# Editing a minibinder against a DUF1993 domain-containing protein

The target is a DUF1993 domain-containing protein from Penicillium.

Target sequence: MAHTFYDGTIPVLQSLLRTLTHILQKASNPPTTTTGTTPTSSSSSPSELEATLFAARITPDMYPLPDQIRLATQFAENLAARLTARDPVKFDGSPTTFAQSYERINTVLKALDEADKEFVNGQADVLSPTQVGPGAVIDMSGGAYAHRIVLPNVYFHVTTAYDILRMSGVQIGKRDYYEGFFPQ

Starting binder sequence: SKALEAIDAFAKAKGAKKEDREGILIANDYLFNDEGMSDEQGKEFVKKFIVYKAAHPGLTAKEVLDHLVWRQ

In silico complex, binder last:
Amino acid sequence: MAHTFYDGTIPVLQSLLRTLTHILQKASNPPTTTTGTTPTSSSSSPSELEATLFAARITPDMYPLPDQIRLATQFAENLAARLTARDPVKFDGSPTTFAQSYERINTVLKALDEADKEFVNGQADVLSPTQVGPGAVIDMSGGAYAHRIVLPNVYFHVTTAYDILRMSGVQIGKRDYYEGFFPQ
Amino acid sequence: SKALEAIDAFAKAKGAKKEDREGILIANDYLFNDEGMSDEQGKEFVKKFIVYKAAHPGLTAKEVLDHLVWRQ
């Protein structure tokens, strides 16, 4: 079967979001036999661990974990909506708990699962006005929007979420990043 | 929209001038619709704008908005 526009977009977003779920699940359920640290040395309960991780950020002027999840999921939804000719659901702010994060991610995964392959393939060359920043609207094809705006954005935010979790002591590695990408 | 009207009222109450408020609304429209920000997050963005622009009086509203949107 030949690779199509669908194959480089919808399944890639699904892989990214499944990876995001996986690394969050590992964060919420740390192993008891780690090399001497939990993800936070000041936390002793699941709710304290959650609060600490969801406040964590790479540096003071970058977004913390909840906003990385918000941006990854909102941009994935924006692409799913574009490629299925509907308005995107606007999520109202950032998930601040694991449970809220899973609910958000599963909502977008469901939308991606429902995307019709033939219809999506038809959107690759369809031009539409696209806001690429504040007050910056240009005509972009579905293909350009997917590969030049959305996919770079979702990769960035999932990777940043990974890095926040890793530097916070969560026991994840590069194999965990591949979790949503490896064949099941 | 109601969210943008609330942002404008908040920015005006914080002393932002008309030309700055126009830029703030343009940025918040992007942040609400494309980035999924809540109303509270939009108000936090307005506070950051006011503080940053006051600290950098040589920058235009657009330059401040571009910095705040893209540095994150």
């Amino acid at each position: 079967m030949a690779h199509t526009f669908y194959d480089g977009t919808i399944p890639v977003l699904q892989s990214l979001l499944r990876t995001l779920t996986h690394i969050l699940q590992k964060a919420s359920n740390p192993p008891t036999t780690t090399t001497g640290t939990t993800p936070t040395s000041s936390s002793s309960s699941p709710s304290e661990l959650e609060a600490t991780l969801f406040a964590a950020r790479i540096t003071p002027d970058m977004y913390p974990l909840p906003d990385q999840i918000r941006l990854a999921t909102q941009f994935a939804e924006n692409l799913a909506a574009r490629l299925t000719a509907r308005d995107p659901v606007k999520f109202d702010g950032s998930p601040t708990t694991f449970a809220q994060s899973y609910e958000r991610i599963n909502t977008v995964l469901k939308a991606l699962d429902e995307a019709d392959k033939e219809f999506v393939n038809g959107q690759a060359d369809v031009l539409s006005p696209t806001q690429v920043g504040p007050g910056a609207v240009i005509d972009m094809s579905g293909g350009a929007y997917a590969h030049r705006i959305v996919l770079p954005n979702v990769y960035f935010h999932v990777t940043t979420a990974y890095d926040i979790l890793r530097m916070s002591g969560v026991q994840i590695g590069k194999r965990d990043y591949y979790e949503g990408f490896f064949p099941q | 929209s109601k969210a943008l009207e609330a942002i404008d009222a908040f920015a005006k109450a914080k002393g932002a001038k008309k030309e700055d408020r126009e830029g703030i609304l343009i940025a918040n429209d992007y942040l609400f619709n494309d980035e999924g920000m809540s109303d509270e997050q939009g108000k936090e963005f307005v506070k950051k704008f006011i503080v940053y622009k006051a600290a950098h009086p040589g920058l235009t509203a657009k330059e401040v908005l571009d910095h705040l949107v893209w540095r994150q």

All structures and effects on binding here are computed predictions, with no laboratory measurement behind them.

## A27L

With the starting binder as the reference, A27L in helix 2 leaves the modelled interaction about the same. A27 rests against target P134, whereas the larger leucine only grazes it. Contacts elsewhere are both gained and lost, and the edit is not kept.

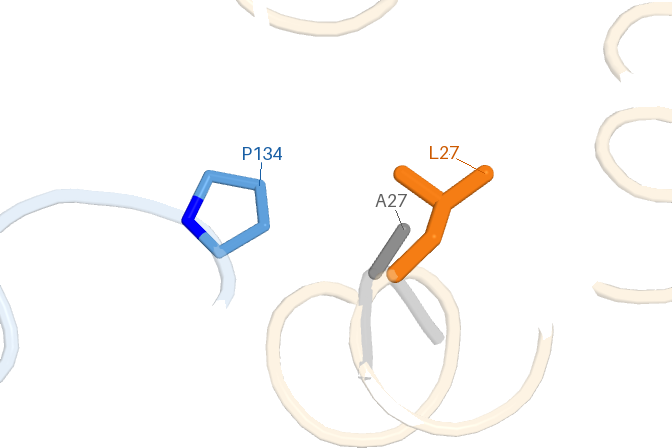
A27L beside target P134, with the old side chain gray, the new one orange and target residues blue. Here and below, any dashes link polar atoms that lie close in one sampled model; the discussion ignores those that don't recur across predictions.

## G36L

The loop edit G36L makes the modelled interaction far weaker and is dropped. In the reference, the backbone of binder G36 hydrogen-bonds to that of target G93, a close approach that may leave no room for leucine. The mutant cannot be placed reliably on the target, so its contacts are uncertain.

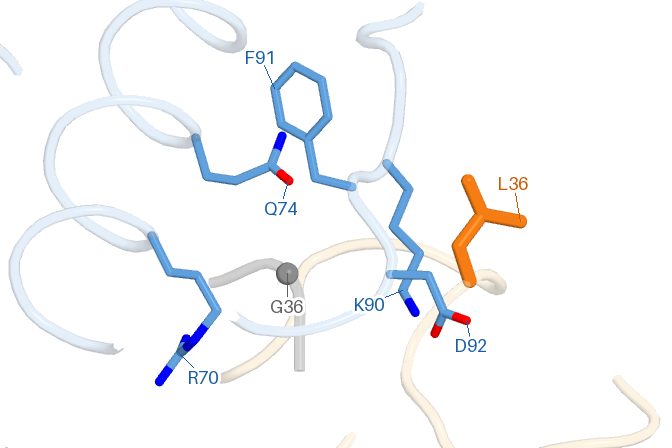
G36L laid onto the reference pose, with target R70, Q74, K90, F91 and D92.

## D34V

With D34V in helix 2, the modelled interaction gets stronger. Valine keeps the backbone hydrogen bond to target N78 and trades aspartate's hydrogen bond to target Q131 for packing against F75 and Q131. A nonpolar group probably suits the phenylalanine ring better than a charge does. Binder D29 now bonds to Q131, and binder Y30 and W70 extend their contacts. This mutant becomes the reference.

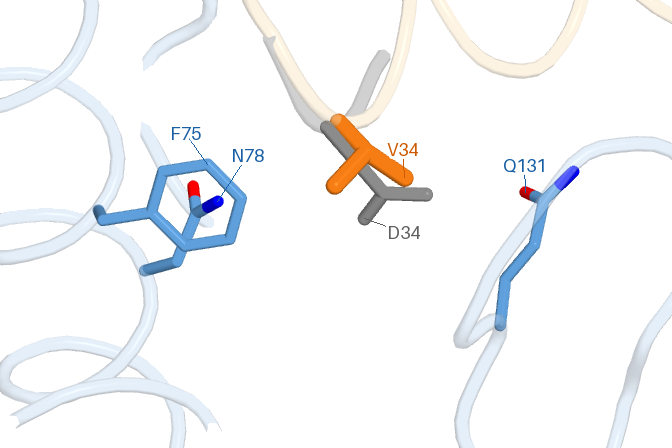
D34V with target F75, N78 and Q131.

## G36Y and Q41S

Combining G36Y in the loop with Q41S in helix 3 greatly weakens the modelled interaction. Tyrosine lies against target Q74 and K90, but the backbone bond to G93 is gone. The shorter serine loses glutamine's hydrogen bonds to target D67 and S94. The effects cannot be separated, although G36L also suggests that bulk at position 36 is costly. Neither edit is kept.

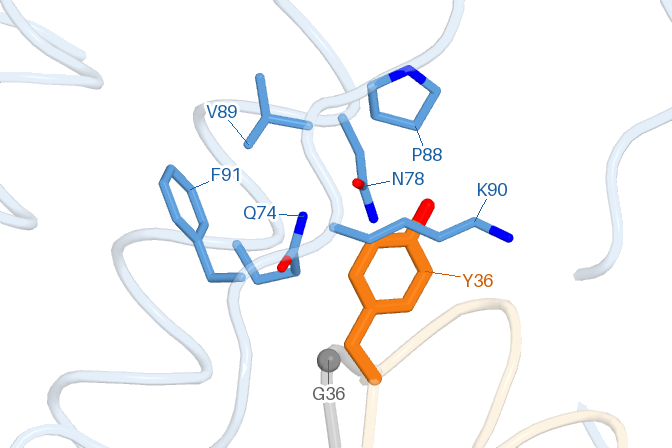
G36Y among target Q74, N78, K90 and F91.

## V34L and E35K

The modelled interaction becomes much weaker when helix 2 carries V34L and E35K. Leucine loses valine's contact with target F75. Lysine, like glutamate, sits against target L71 and F75 and bonds through its backbone to R70. Leucine may fit poorly, or lysine may be repelled by that arginine; this pair cannot distinguish the two. The reference stands.

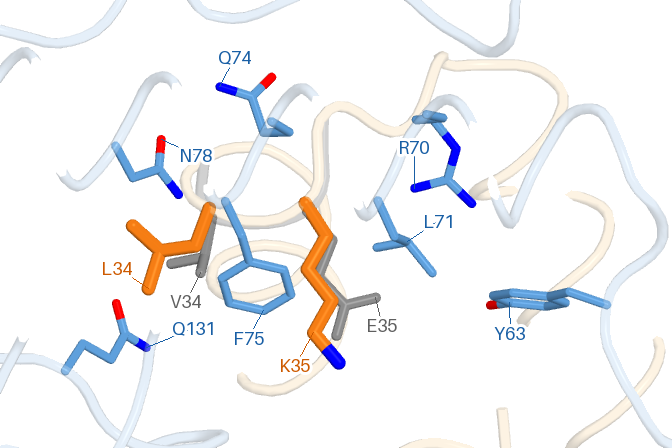
V34L and E35K with target R70, L71, F75, N78 and Q131.

## Y30H

Y30H, also in helix 2, weakens the modelled interaction and is discarded. Tyrosine spans target Q131 through P134, while histidine reaches only G133 and P134. Binder W70 also loses its hold on that stretch. The larger ring probably covers this exposed piece of target backbone better.

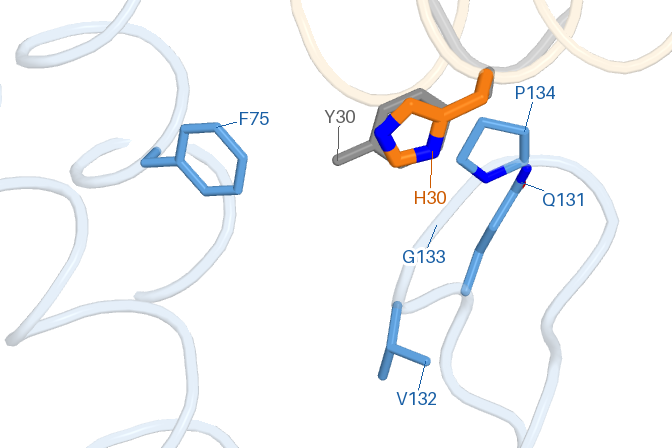
Y30H against target Q131, V132, G133 and P134.

## M37D and W70K

A far weaker modelled interaction follows from M37D in the loop and W70K in helix 4. Aspartate replaces methionine's packing against target Y63 and R70 with a salt bridge to R70. Lysine finds no lasting partner where tryptophan covered target G133 and P134. The new charge pair apparently cannot repay the lost packing, and both edits are dropped.

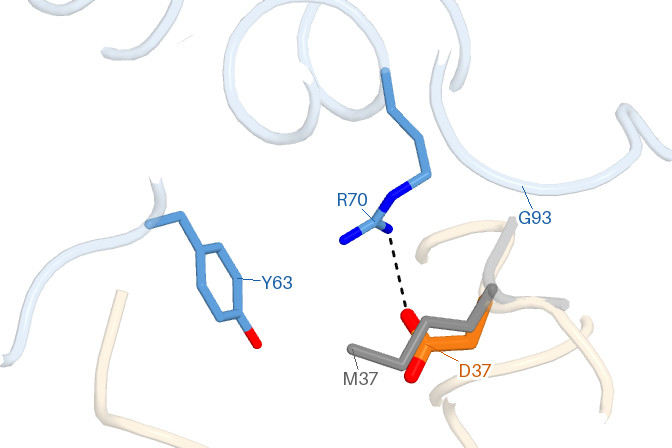
M37D with target Y63, R70 and G93.

## V69F and Q72R

V69F in helix 4 and Q72R at the C terminus make little difference to the modelled interaction. Phenylalanine meets target P134 as valine does. Arginine preserves glutamine's contacts with target Y63 and adds a hydrogen bond, perhaps offset by contacts lost at binder D29, M37 and W70. The reference is unchanged.

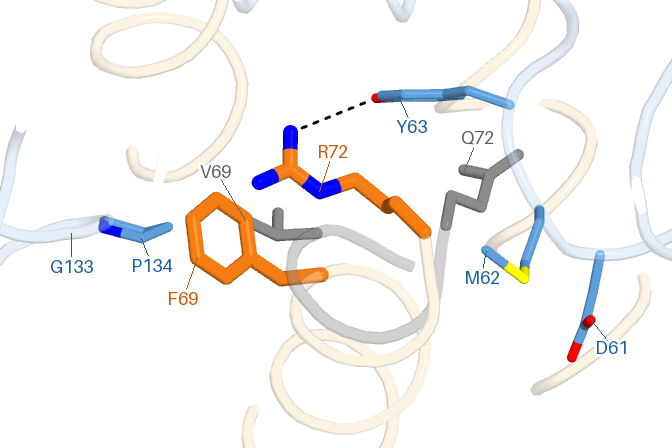
V69F and Q72R with target D61, Y63, G133 and P134.

## M37A and D39L

Together, M37A in the loop and D39L in helix 3 strengthen the modelled interaction. Alanine gives up methionine's packing against target Y63 and R70, position 39 only brushes target D92 before and after, and binder N33 settles against target K90. These contacts do not clearly explain the gain, though removing a negative charge near D92 may help. Both edits enter the reference.

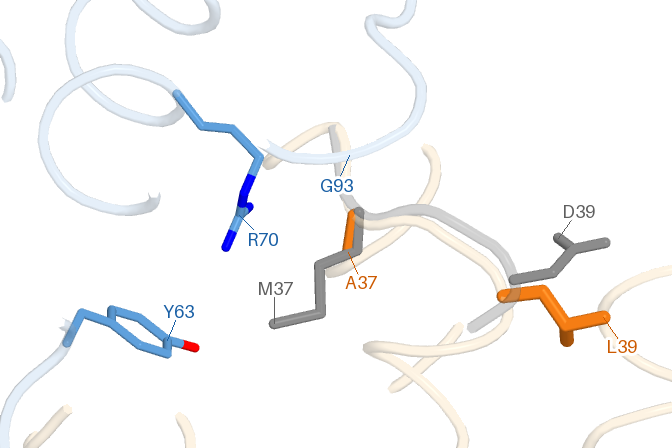
M37A and D39L with target Y63, R70 and G93.

## A3K and L65V

The mutant with A3K in helix 1 and L65V in helix 4 has a stronger modelled interaction. Neither original residue engages the target consistently. Now lysine forms a salt bridge with target D92, and valine joins the nonpolar side chains around target P134. Either or both could supply the gain, and this mutant becomes the reference.

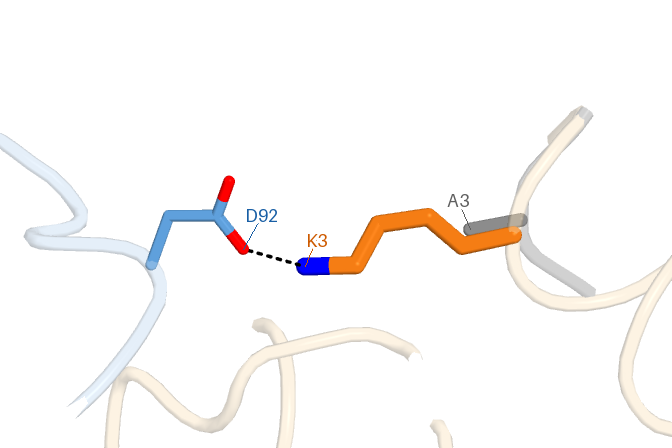
A3K beside target D92.

## A37M and Q41E

The modelled interaction holds roughly steady with A37M in the loop and Q41E in helix 3. Methionine regains its contacts with target Y63 and R70. Glutamate still bonds to target S94 and forms a salt bridge with R70, but it brings a negative charge close to D67, glutamine's former partner. Attraction and repulsion may cancel. Neither edit is carried forward.

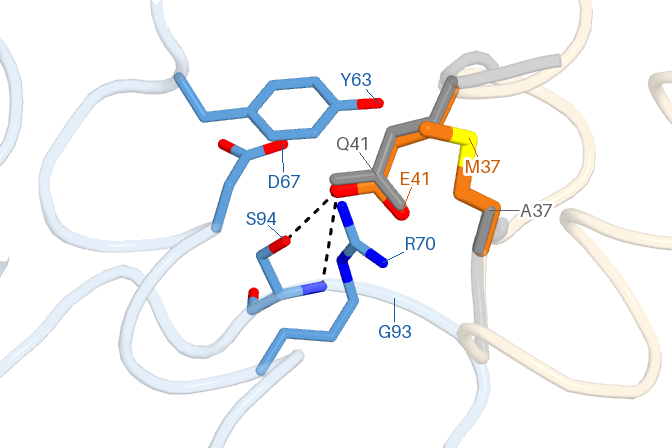
A37M and Q41E with target Y63, D67, R70, G93 and S94.

## A27L and L39V

Pairing A27L in helix 2 with L39V in helix 3 leaves the modelled interaction essentially level. Old and new side chains alike only skim the target, position 27 at P134 and position 39 at D92. Both sites appear peripheral, and the reference stays.

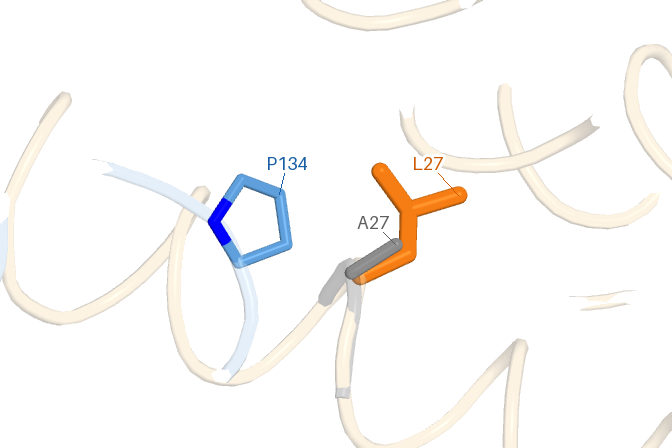
A27L next to target P134.

## N33K

N33K in helix 2 has little effect on the modelled interaction and is not adopted. Asparagine rests against target K90 and hydrogen-bonds to it, while lysine makes only glancing contact with K90 and Q131. That bond seems dispensable, perhaps because water can replace it.

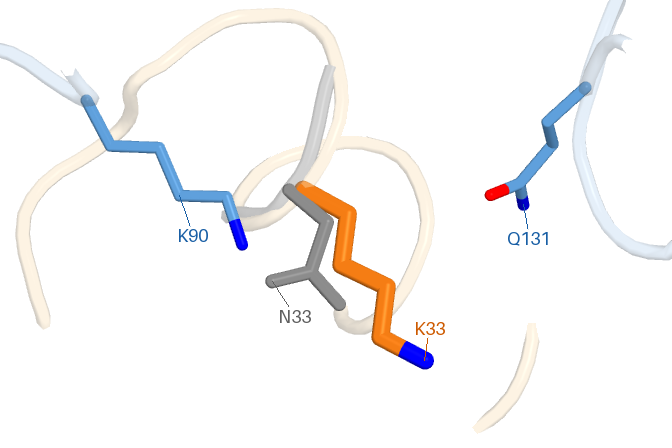
N33K with target K90 and Q131.

## Q41R and R71V

With Q41R in helix 3 and R71V in helix 4, the modelled interaction is about as strong as before. Binder R41 exchanges glutamine's hydrogen bonds for a salt bridge to target D67, but sits near the positive target R70. Binder V71 touches target D61 without arginine's salt bridge. Gains and losses may balance, and the reference is retained.

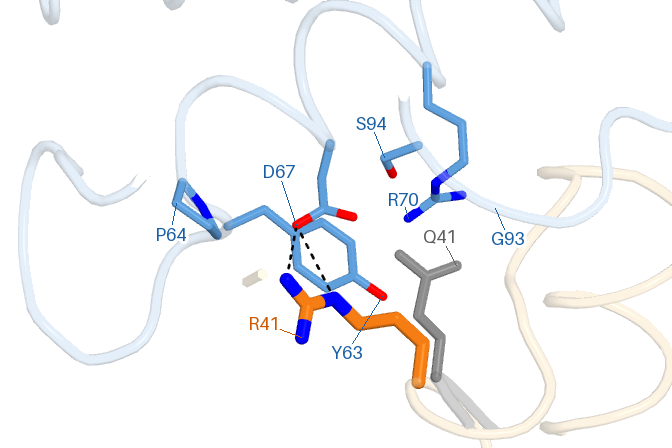
Q41R among target D67, R70 and S94.

## Q41A

On its own, Q41A in helix 3 leaves the modelled interaction about unchanged and is not kept. Alanine loses the hydrogen bonds to target D67 and S94, so they appear to add little net benefit. This suggests that G36Y drove the loss in its earlier pairing with Q41S, although the reference then was different.

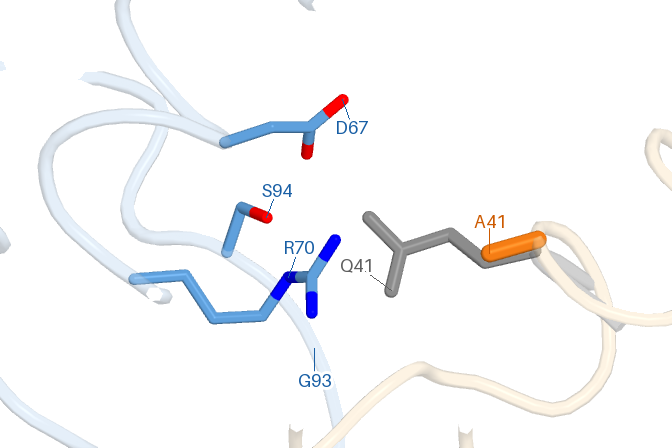
Q41A with target D67, R70, G93 and S94.

## What the target wants from a binder

The best design carries A3K, D34V, M37A, D39L and L65V, and its modelled interaction is far stronger than that of the starting binder.

Final binder sequence: SKKLEAIDAFAKAKGAKKEDREGILIANDYLFNVEGASLEQGKEFVKKFIVYKAAHPGLTAKEVVDHLVWRQ

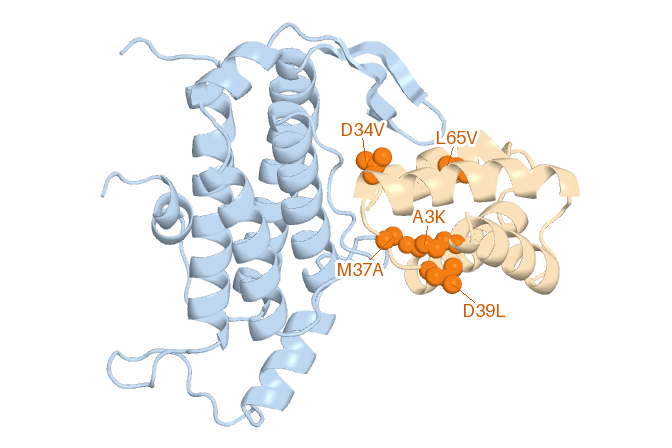
The final complex, with the target pale blue, the binder pale orange and side chains that differ from the start as orange spheres.

The predictions favor a close fit along binder helix 2 and the following loop: tyrosine at 30 across target Q131 to P134, a compact nonpolar valine at 34 against target F75, and glycine at 36 bonding to the target backbone at D92 and G93. Binder I26, V65, V69 and W70 provide a nonpolar surround for target P134.

From paired edits only, the predictions also favor lysine at 3 together with valine at 65, alanine at 37 together with a nonpolar residue at 39, and keeping E35 and W70. Binder positions 27, 33 and 41 tolerate change, even where hydrogen bonds are lost.

The changes to avoid, by the same predictions, are bulk at 36, histidine at 30, and the combinations V34L with E35K and M37D with W70K.